Shaping a Nanobody Against a Halolactibacillus DUF3006 Protein

Our starting design is a 116-residue nanobody that lays its CDR3 loop along a strand of the target, a DUF3006 domain-containing protein from Halolactibacillus. Every structure and binding effect here is computed rather than measured.

Target: MKTVAVIDRFSDQDTAVILVESVQKEFVVKQAELPQEAKPNDYLDVEIIGQTLRIIGINHEETSSRKTSIQDKMAKLRAKNSGVSRRRR

Starting nanobody: EVQLVESGGGLVQAGGSLGLSCSASGLLVRDNVMGWYRQAPGKQREFVARIETDGRTSYADTVKGRFTISRDNAKNTVYLQMNSLKPEDTAVYYCSSYKIGQILYWGQGTLVTVSS

Here is the predicted structure of the unmutated complex.
Amino acid sequence: MKTVAVIDRFSDQDTAVILVESVQKEFVVKQAELPQEAKPNDYLDVEIIGQTLRIIGINHEETSSRKTSIQDKMAKLRAKNSGVSRRRR
Amino acid sequence: EVQLVESGGGLVQAGGSLGLSCSASGLLVRDNVMGWYRQAPGKQREFVARIETDGRTSYADTVKGRFTISRDNAKNTVYLQMNSLKPEDTAVYYCSSYKIGQILYWGQGTLVTVSS
């Protein structure tokens, strides 16, 4: 399934948490798998196969039109799933 | 279906000890990065401890020397031994699991209350 995701934060040494609203799940990736210019709050085109996420690239249109409502929905998801921190670790 | 179920929370006096367990189903503990996080009321969740697939462990500075993460691959269970507990350790403790490139799973949490 191809969809749009957002980089929530860099979570551990060399990892990042990716939020996918369409499936209401979080994924952990290596920071090295991100496009070089990618940073928290950027949007990505991704493909989900089973439980695996593949990064296609930065979605520049969604990144430039950042909306508070999407972040609010993901914050509610994080709270129900044990509140993933927005701070860097 | 993946499930992580924490147990062992409760009320304990400061200076005391408590052991937490996380039973996993739908995944193998030996094949995943397993961790413990905690969230105090009104605060963001914070990292506590992690055990890698190769057995390496990492701890938050606030718990080093007091907490120990371990696993029993045959029982598919992860443990957090908490010693020398302080009131600031009061939180809901969550078990976590991931593989790189895959879904981050959470348990429903177990409450630990440390009274002075």

Numbering runs sequentially along each chain and follows no antibody scheme. Backbone hydrogen bonds join binder G101 to target V28 and L53, binder Q102 to V28, and binder L104 to target E26. Around them, CDR3 residues Y98, I100, I103 and L104 rest against the target, and Q102 touches target Q51. Binder R50 in CDR2 forms a salt bridge with target D12. In the framework, W106 hydrogen-bonds to target E26, while R45 lies near another positive charge, target R89. Each candidate carries one substitution in the template, meaning the best design so far.

What happens when G101E puts an acid into CDR3? It is predicted to diminish binding greatly. The glycine bonds to the backbone of target V28 and L53, whereas the glutamate candidate finds no reliable pose. A long, negative side chain may be hard to accommodate so close to the target.

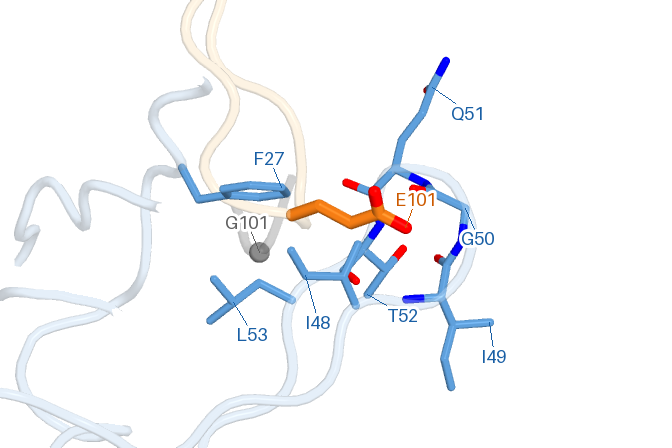
G101E is overlaid on the template's pose near target F27, Q51 and L53, with the old residue gray, the new one orange and the target blue. Dashes in these pictures mark polar contacts in a single prediction; some don't hold up in repeat predictions, and the text doesn't count them.

How does I100S fare, one position earlier? It ranks far lower. Isoleucine leans on target K30, and with serine the model cannot place the nanobody with confidence. Lysine has a long hydrocarbon stem, which a small polar residue probably covers poorly.

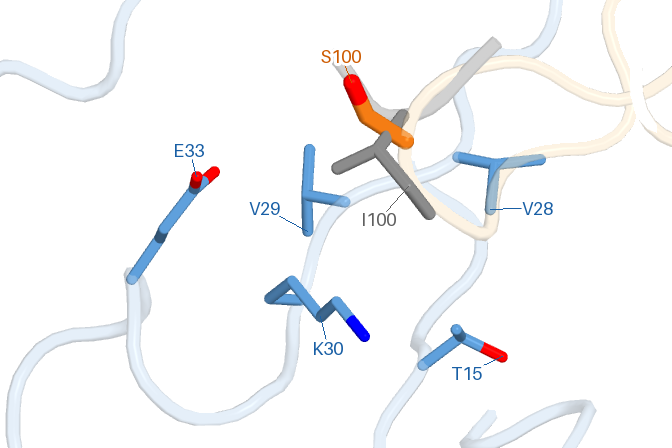
I100S is overlaid on the template's pose beside target T15, V28 and K30.

What about L104E, farther along CDR3? The modelled interface deteriorates sharply. Leucine lies against target E26 and V28, but glutamate yields no dependable arrangement. It would bring a negative charge beside E26 and take a nonpolar partner from V28, and either could hurt.

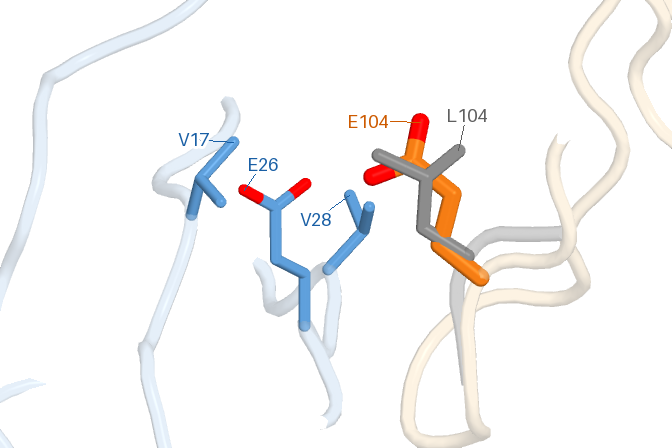
L104E is shown with target V17, E26 and V28.

Where does Y105R, at the end of CDR3, leave us? This candidate ranks lower. Tyrosine only grazes target Q51, while arginine hydrogen-bonds to it and the nanobody shifts. The new bond may be worth too little to offset that movement.

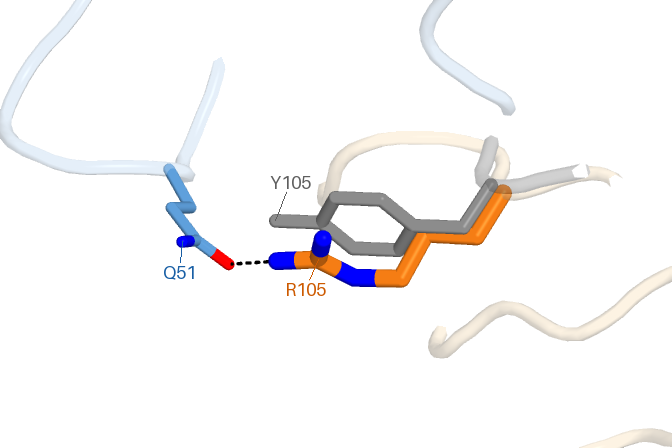
Y105R appears beside target Q51.

Suppose L104I exchanges leucine for its isomer? That is computed to be strongly unfavorable. Leucine's backbone bond to target E26 and its contact with V28 give way to an uncertain pose. Isoleucine is similarly hydrophobic but branches nearer the backbone, so shape seems to matter here.

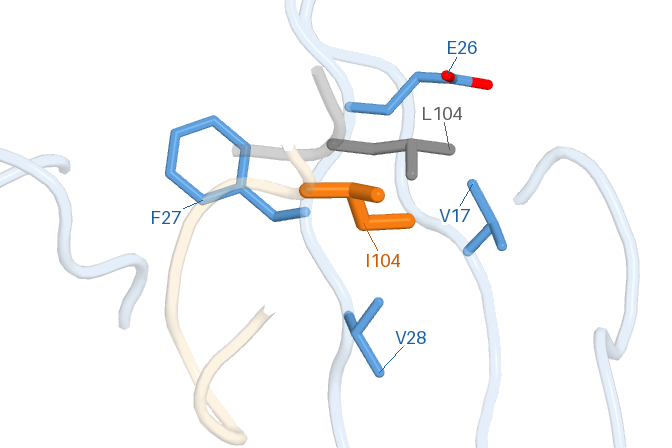
L104I is drawn with target V17, E26, F27 and V28.

And L104D at the same position? By the model, it is far less likely to bind. No convincing complex replaces the one in which leucine covers target E26 and V28. Aspartate resembles leucine in outline, but its charge presumably suits neither the acid nor the valine.

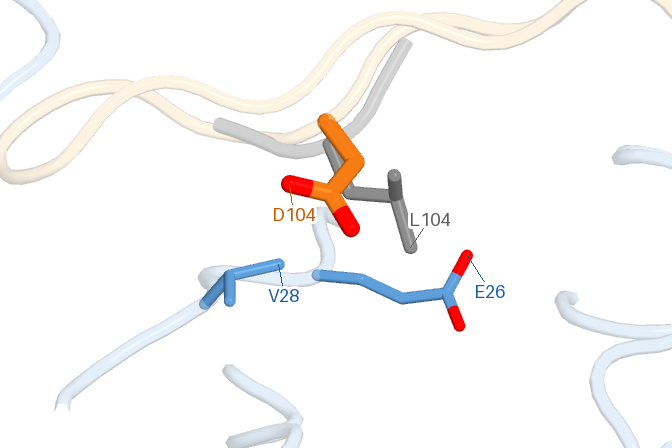
L104D is overlaid on the template's pose next to target E26 and V28.

What does R30S do, over in CDR1? It is predicted to boost binding, and this candidate becomes the template. Neither arginine nor serine keeps a steady contact with the target, so the contacts do not explain the gain.

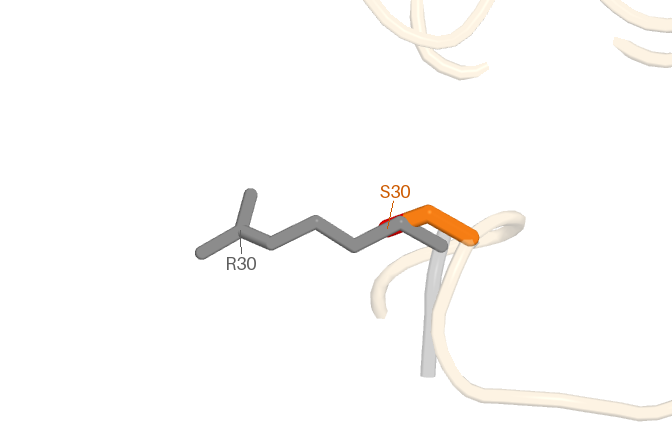
R30S is shown with no target residue near enough to draw.

Back in CDR3, what follows when Y98G removes a side chain? The candidate ranks far below the template. Tyrosine rests on target V28, and with glycine the binding geometry is unresolved. Lost packing and a more flexible loop are both plausible causes.

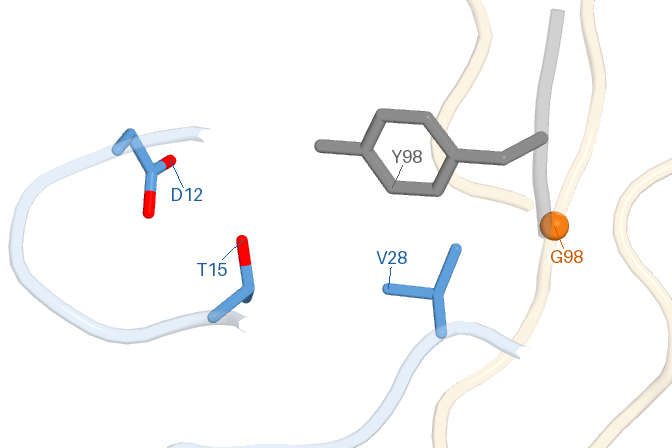
Y98G appears with target D12, T15 and V28.

How does the loop respond to Q102P? The modelled interface deteriorates severely. Glutamine shares a backbone hydrogen bond with target V28, while the proline candidate has no trustworthy pose. Proline lacks an amide hydrogen and restricts the backbone, which probably disrupts this strand pairing.

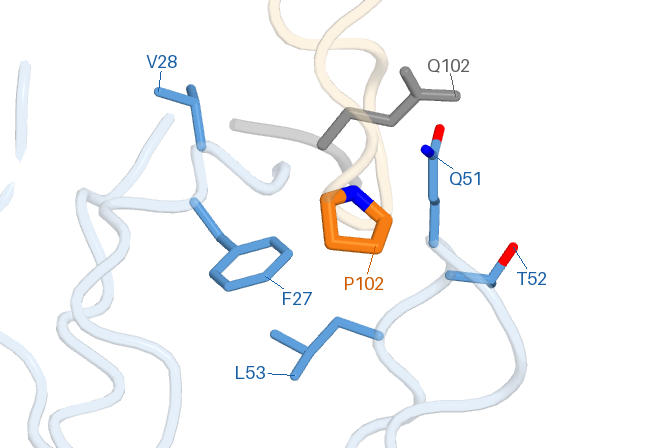
Q102P is drawn among target F27, V28, Q51 and T52.

What if G101N gives the loop an amide? This is computed to be favorable, and it joins R30S in the template. Asparagine keeps glycine's backbone bonds to target V28 and L53 and adds a hydrogen bond to E33, on a target helix. A neutral amide can donate a hydrogen bond to an acid, whereas another acid would be repelled, which may be why asparagine and glutamate fare so differently here.

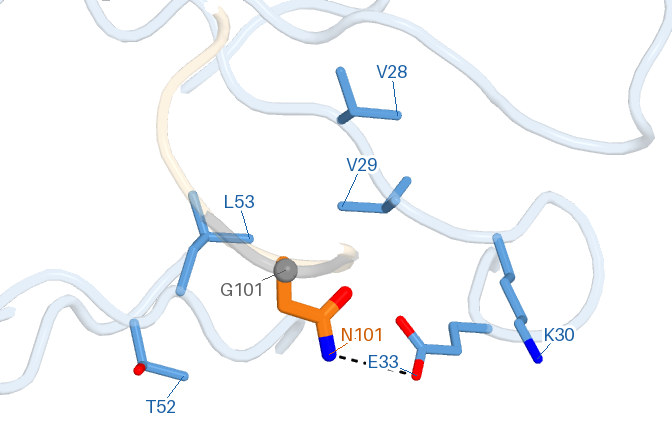
G101N is shown with target V28, K30, E33 and L53.

What comes of a positive charge introduced by L104R? It ranks much lower. Arginine retains leucine's backbone bond and its packing with target E26 and V28, and adds a salt bridge to E26. However, it also approaches target R9, and the pose moves. Repulsion and displacement may outweigh the new ion pair.

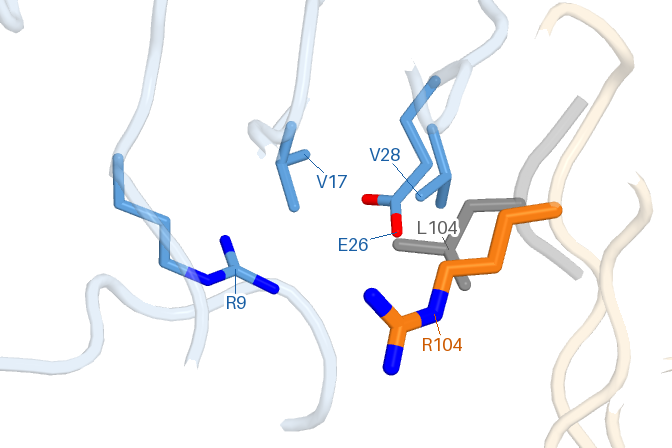
L104R appears among target R9, V17, E26 and V28.

And a positive charge from Q102K? Predicted binding is essentially unchanged, so the template keeps glutamine. Lysine preserves the backbone bond to target V28 and also touches and hydrogen-bonds to target T52. Those additions may only repay the cost of ordering a flexible side chain.

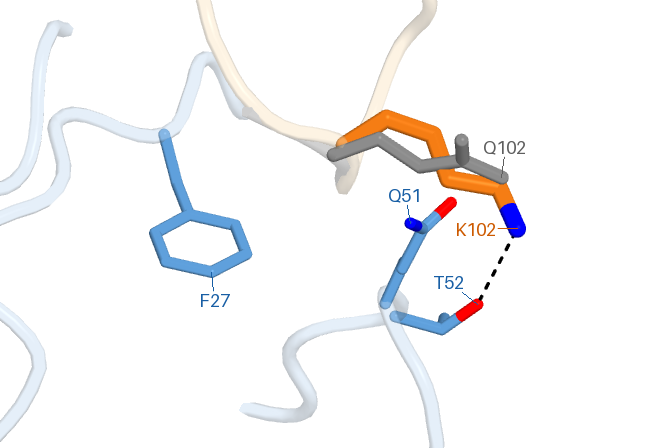
Q102K is drawn beside target F27, Q51 and T52.

How does I103W, a larger residue in CDR3, turn out? The model makes it less likely to bind. Isoleucine contacts target K25 and F27. Tryptophan also reaches target V20, V23, E26 and I48, and hydrogen-bonds to the backbone of Q51. The nanobody repositions, so that binder E52 bonds to target Q13 and binder I100 meets target T15, but binder N101 loses its bonds to target E33 and L53. The broader contact apparently fails to cover those losses.

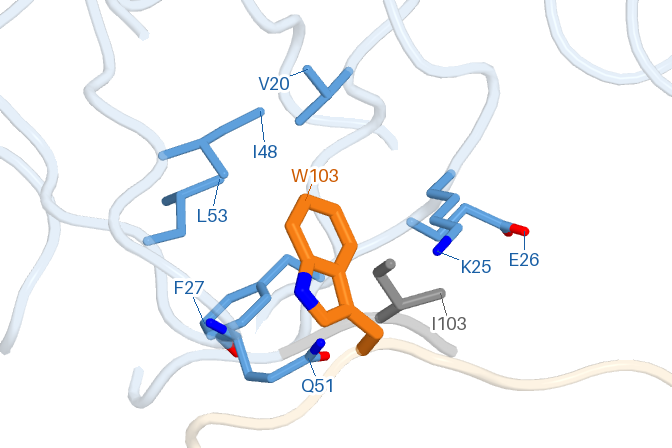
I103W is shown with target V20, K25, F27, I48 and Q51.

What happens when Y98S trades the ring for a small hydroxyl side chain? It is predicted to diminish binding. Serine still touches target V28, as tyrosine does, but in an altered pose. It likely offers the valine less surface than the ring.

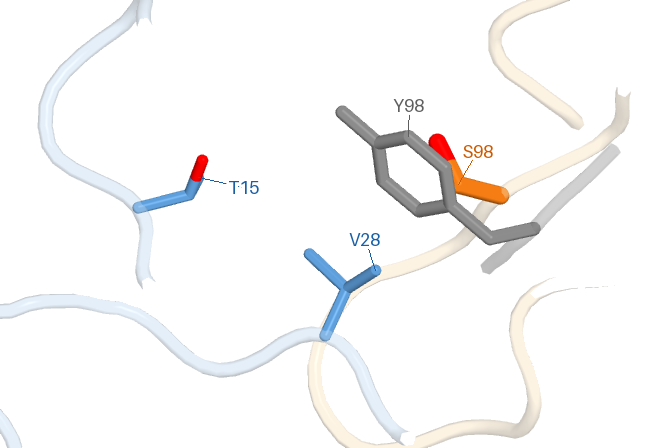
Y98S appears next to target T15 and V28.

Where does L104H stand? It ranks far lower than the template. Histidine maintains leucine's backbone bond and its contacts with target E26 and V28, and gains a hydrogen bond to E26. These contacts alone do not explain the drop, though a flat, polar ring may fit V28 less well than leucine does.

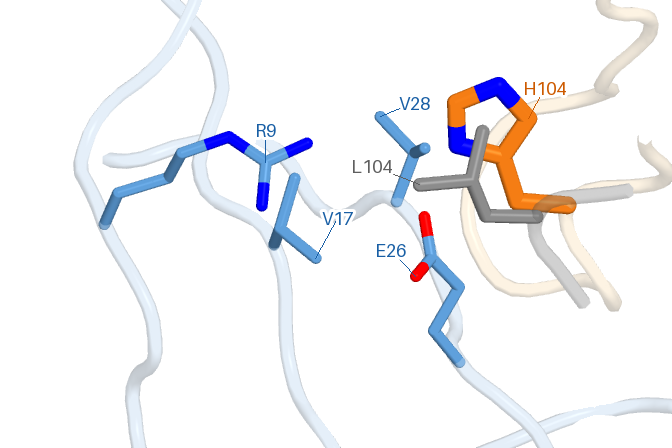
L104H is drawn with target R9, V17, E26 and V28.

What is the effect of Y98E? It is computed to be highly unfavorable. Where tyrosine sits against target V28, glutamate leaves the model without a settled complex. A carboxylate is probably a poor neighbor for that valine, and nearby target D12 may repel it.

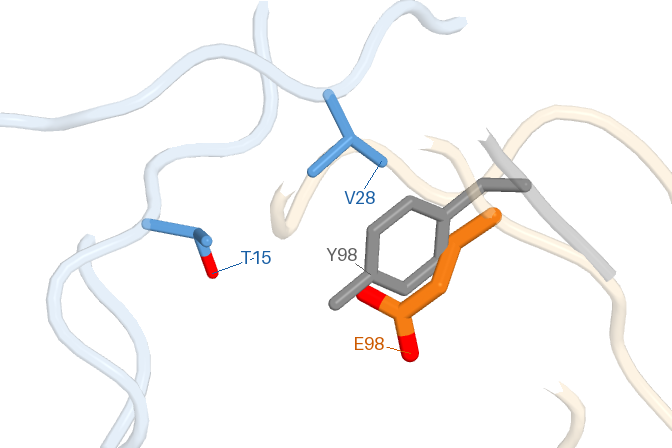
Y98E is overlaid on the template's pose near target T15 and V28.

Suppose I100F places an aromatic ring in the loop? The modelled interface deteriorates markedly. Phenylalanine extends isoleucine's contact with target K30 to T15, V28 and V29. The pose changes, bringing binder I103 and Y105 into contact with target Q51, but binder Q102 loses its backbone bond to V28. The extra bulk seems to pry at the strand pairing.

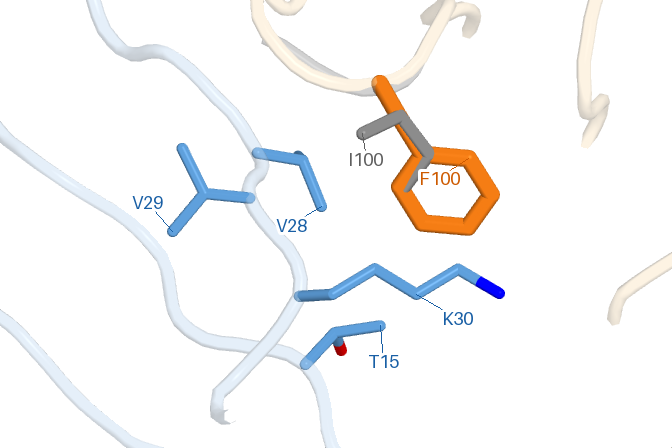
I100F is shown against target T15, V28, V29 and K30.

What does a polar residue do in I103N? This candidate ranks lower. Isoleucine touches both target K25 and F27, while asparagine keeps only F27. An amide is presumably a weaker match for a lysine stem and an aromatic ring.

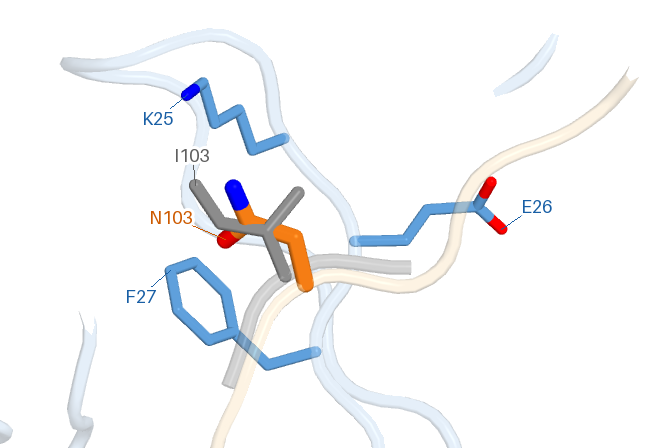
I103N appears with target K25, E26 and F27.

The best design overall carries R30S and G101N. It ranks far higher than the start, and its predicted interface is moderately confident.

Final nanobody: EVQLVESGGGLVQAGGSLGLSCSASGLLVSDNVMGWYRQAPGKQREFVARIETDGRTSYADTVKGRFTISRDNAKNTVYLQMNSLKPEDTAVYYCSSYKINQILYWGQGTLVTVSS

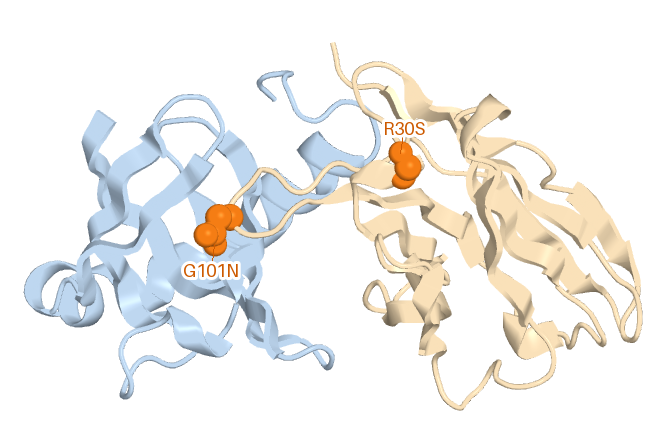
The final complex shows the target in pale blue and the binder in pale orange, with the R30S and G101N side chains as orange spheres.

So what does this target want from a binder? The predictions favor a CDR3 whose backbone, at positions 101, 102 and 104, pairs with target E26, V28 and L53. They favor asparagine at binder 101 to reach target E33, and accept glutamine or lysine at 102. The preferred packing puts binder Y98 on target V28, binder I100 on target K30, and binder I103 on target K25 and F27. Leucine at 104, over target E26 and V28, far outranks every replacement tried. Around this core, binder R50, S58 and W106 make polar contacts with target D12, Q13 and E26 respectively, though none of the three is varied. Serine is preferred to arginine at binder 30 for reasons that remain unclear.

The predictions disfavor acids at binder 98, 101 and 104, proline at 102, arginine at 105, and small or polar replacements for the packing residues. They also disfavor large rings at 100 and 103, which touch more of the target but give up part of the backbone pairing.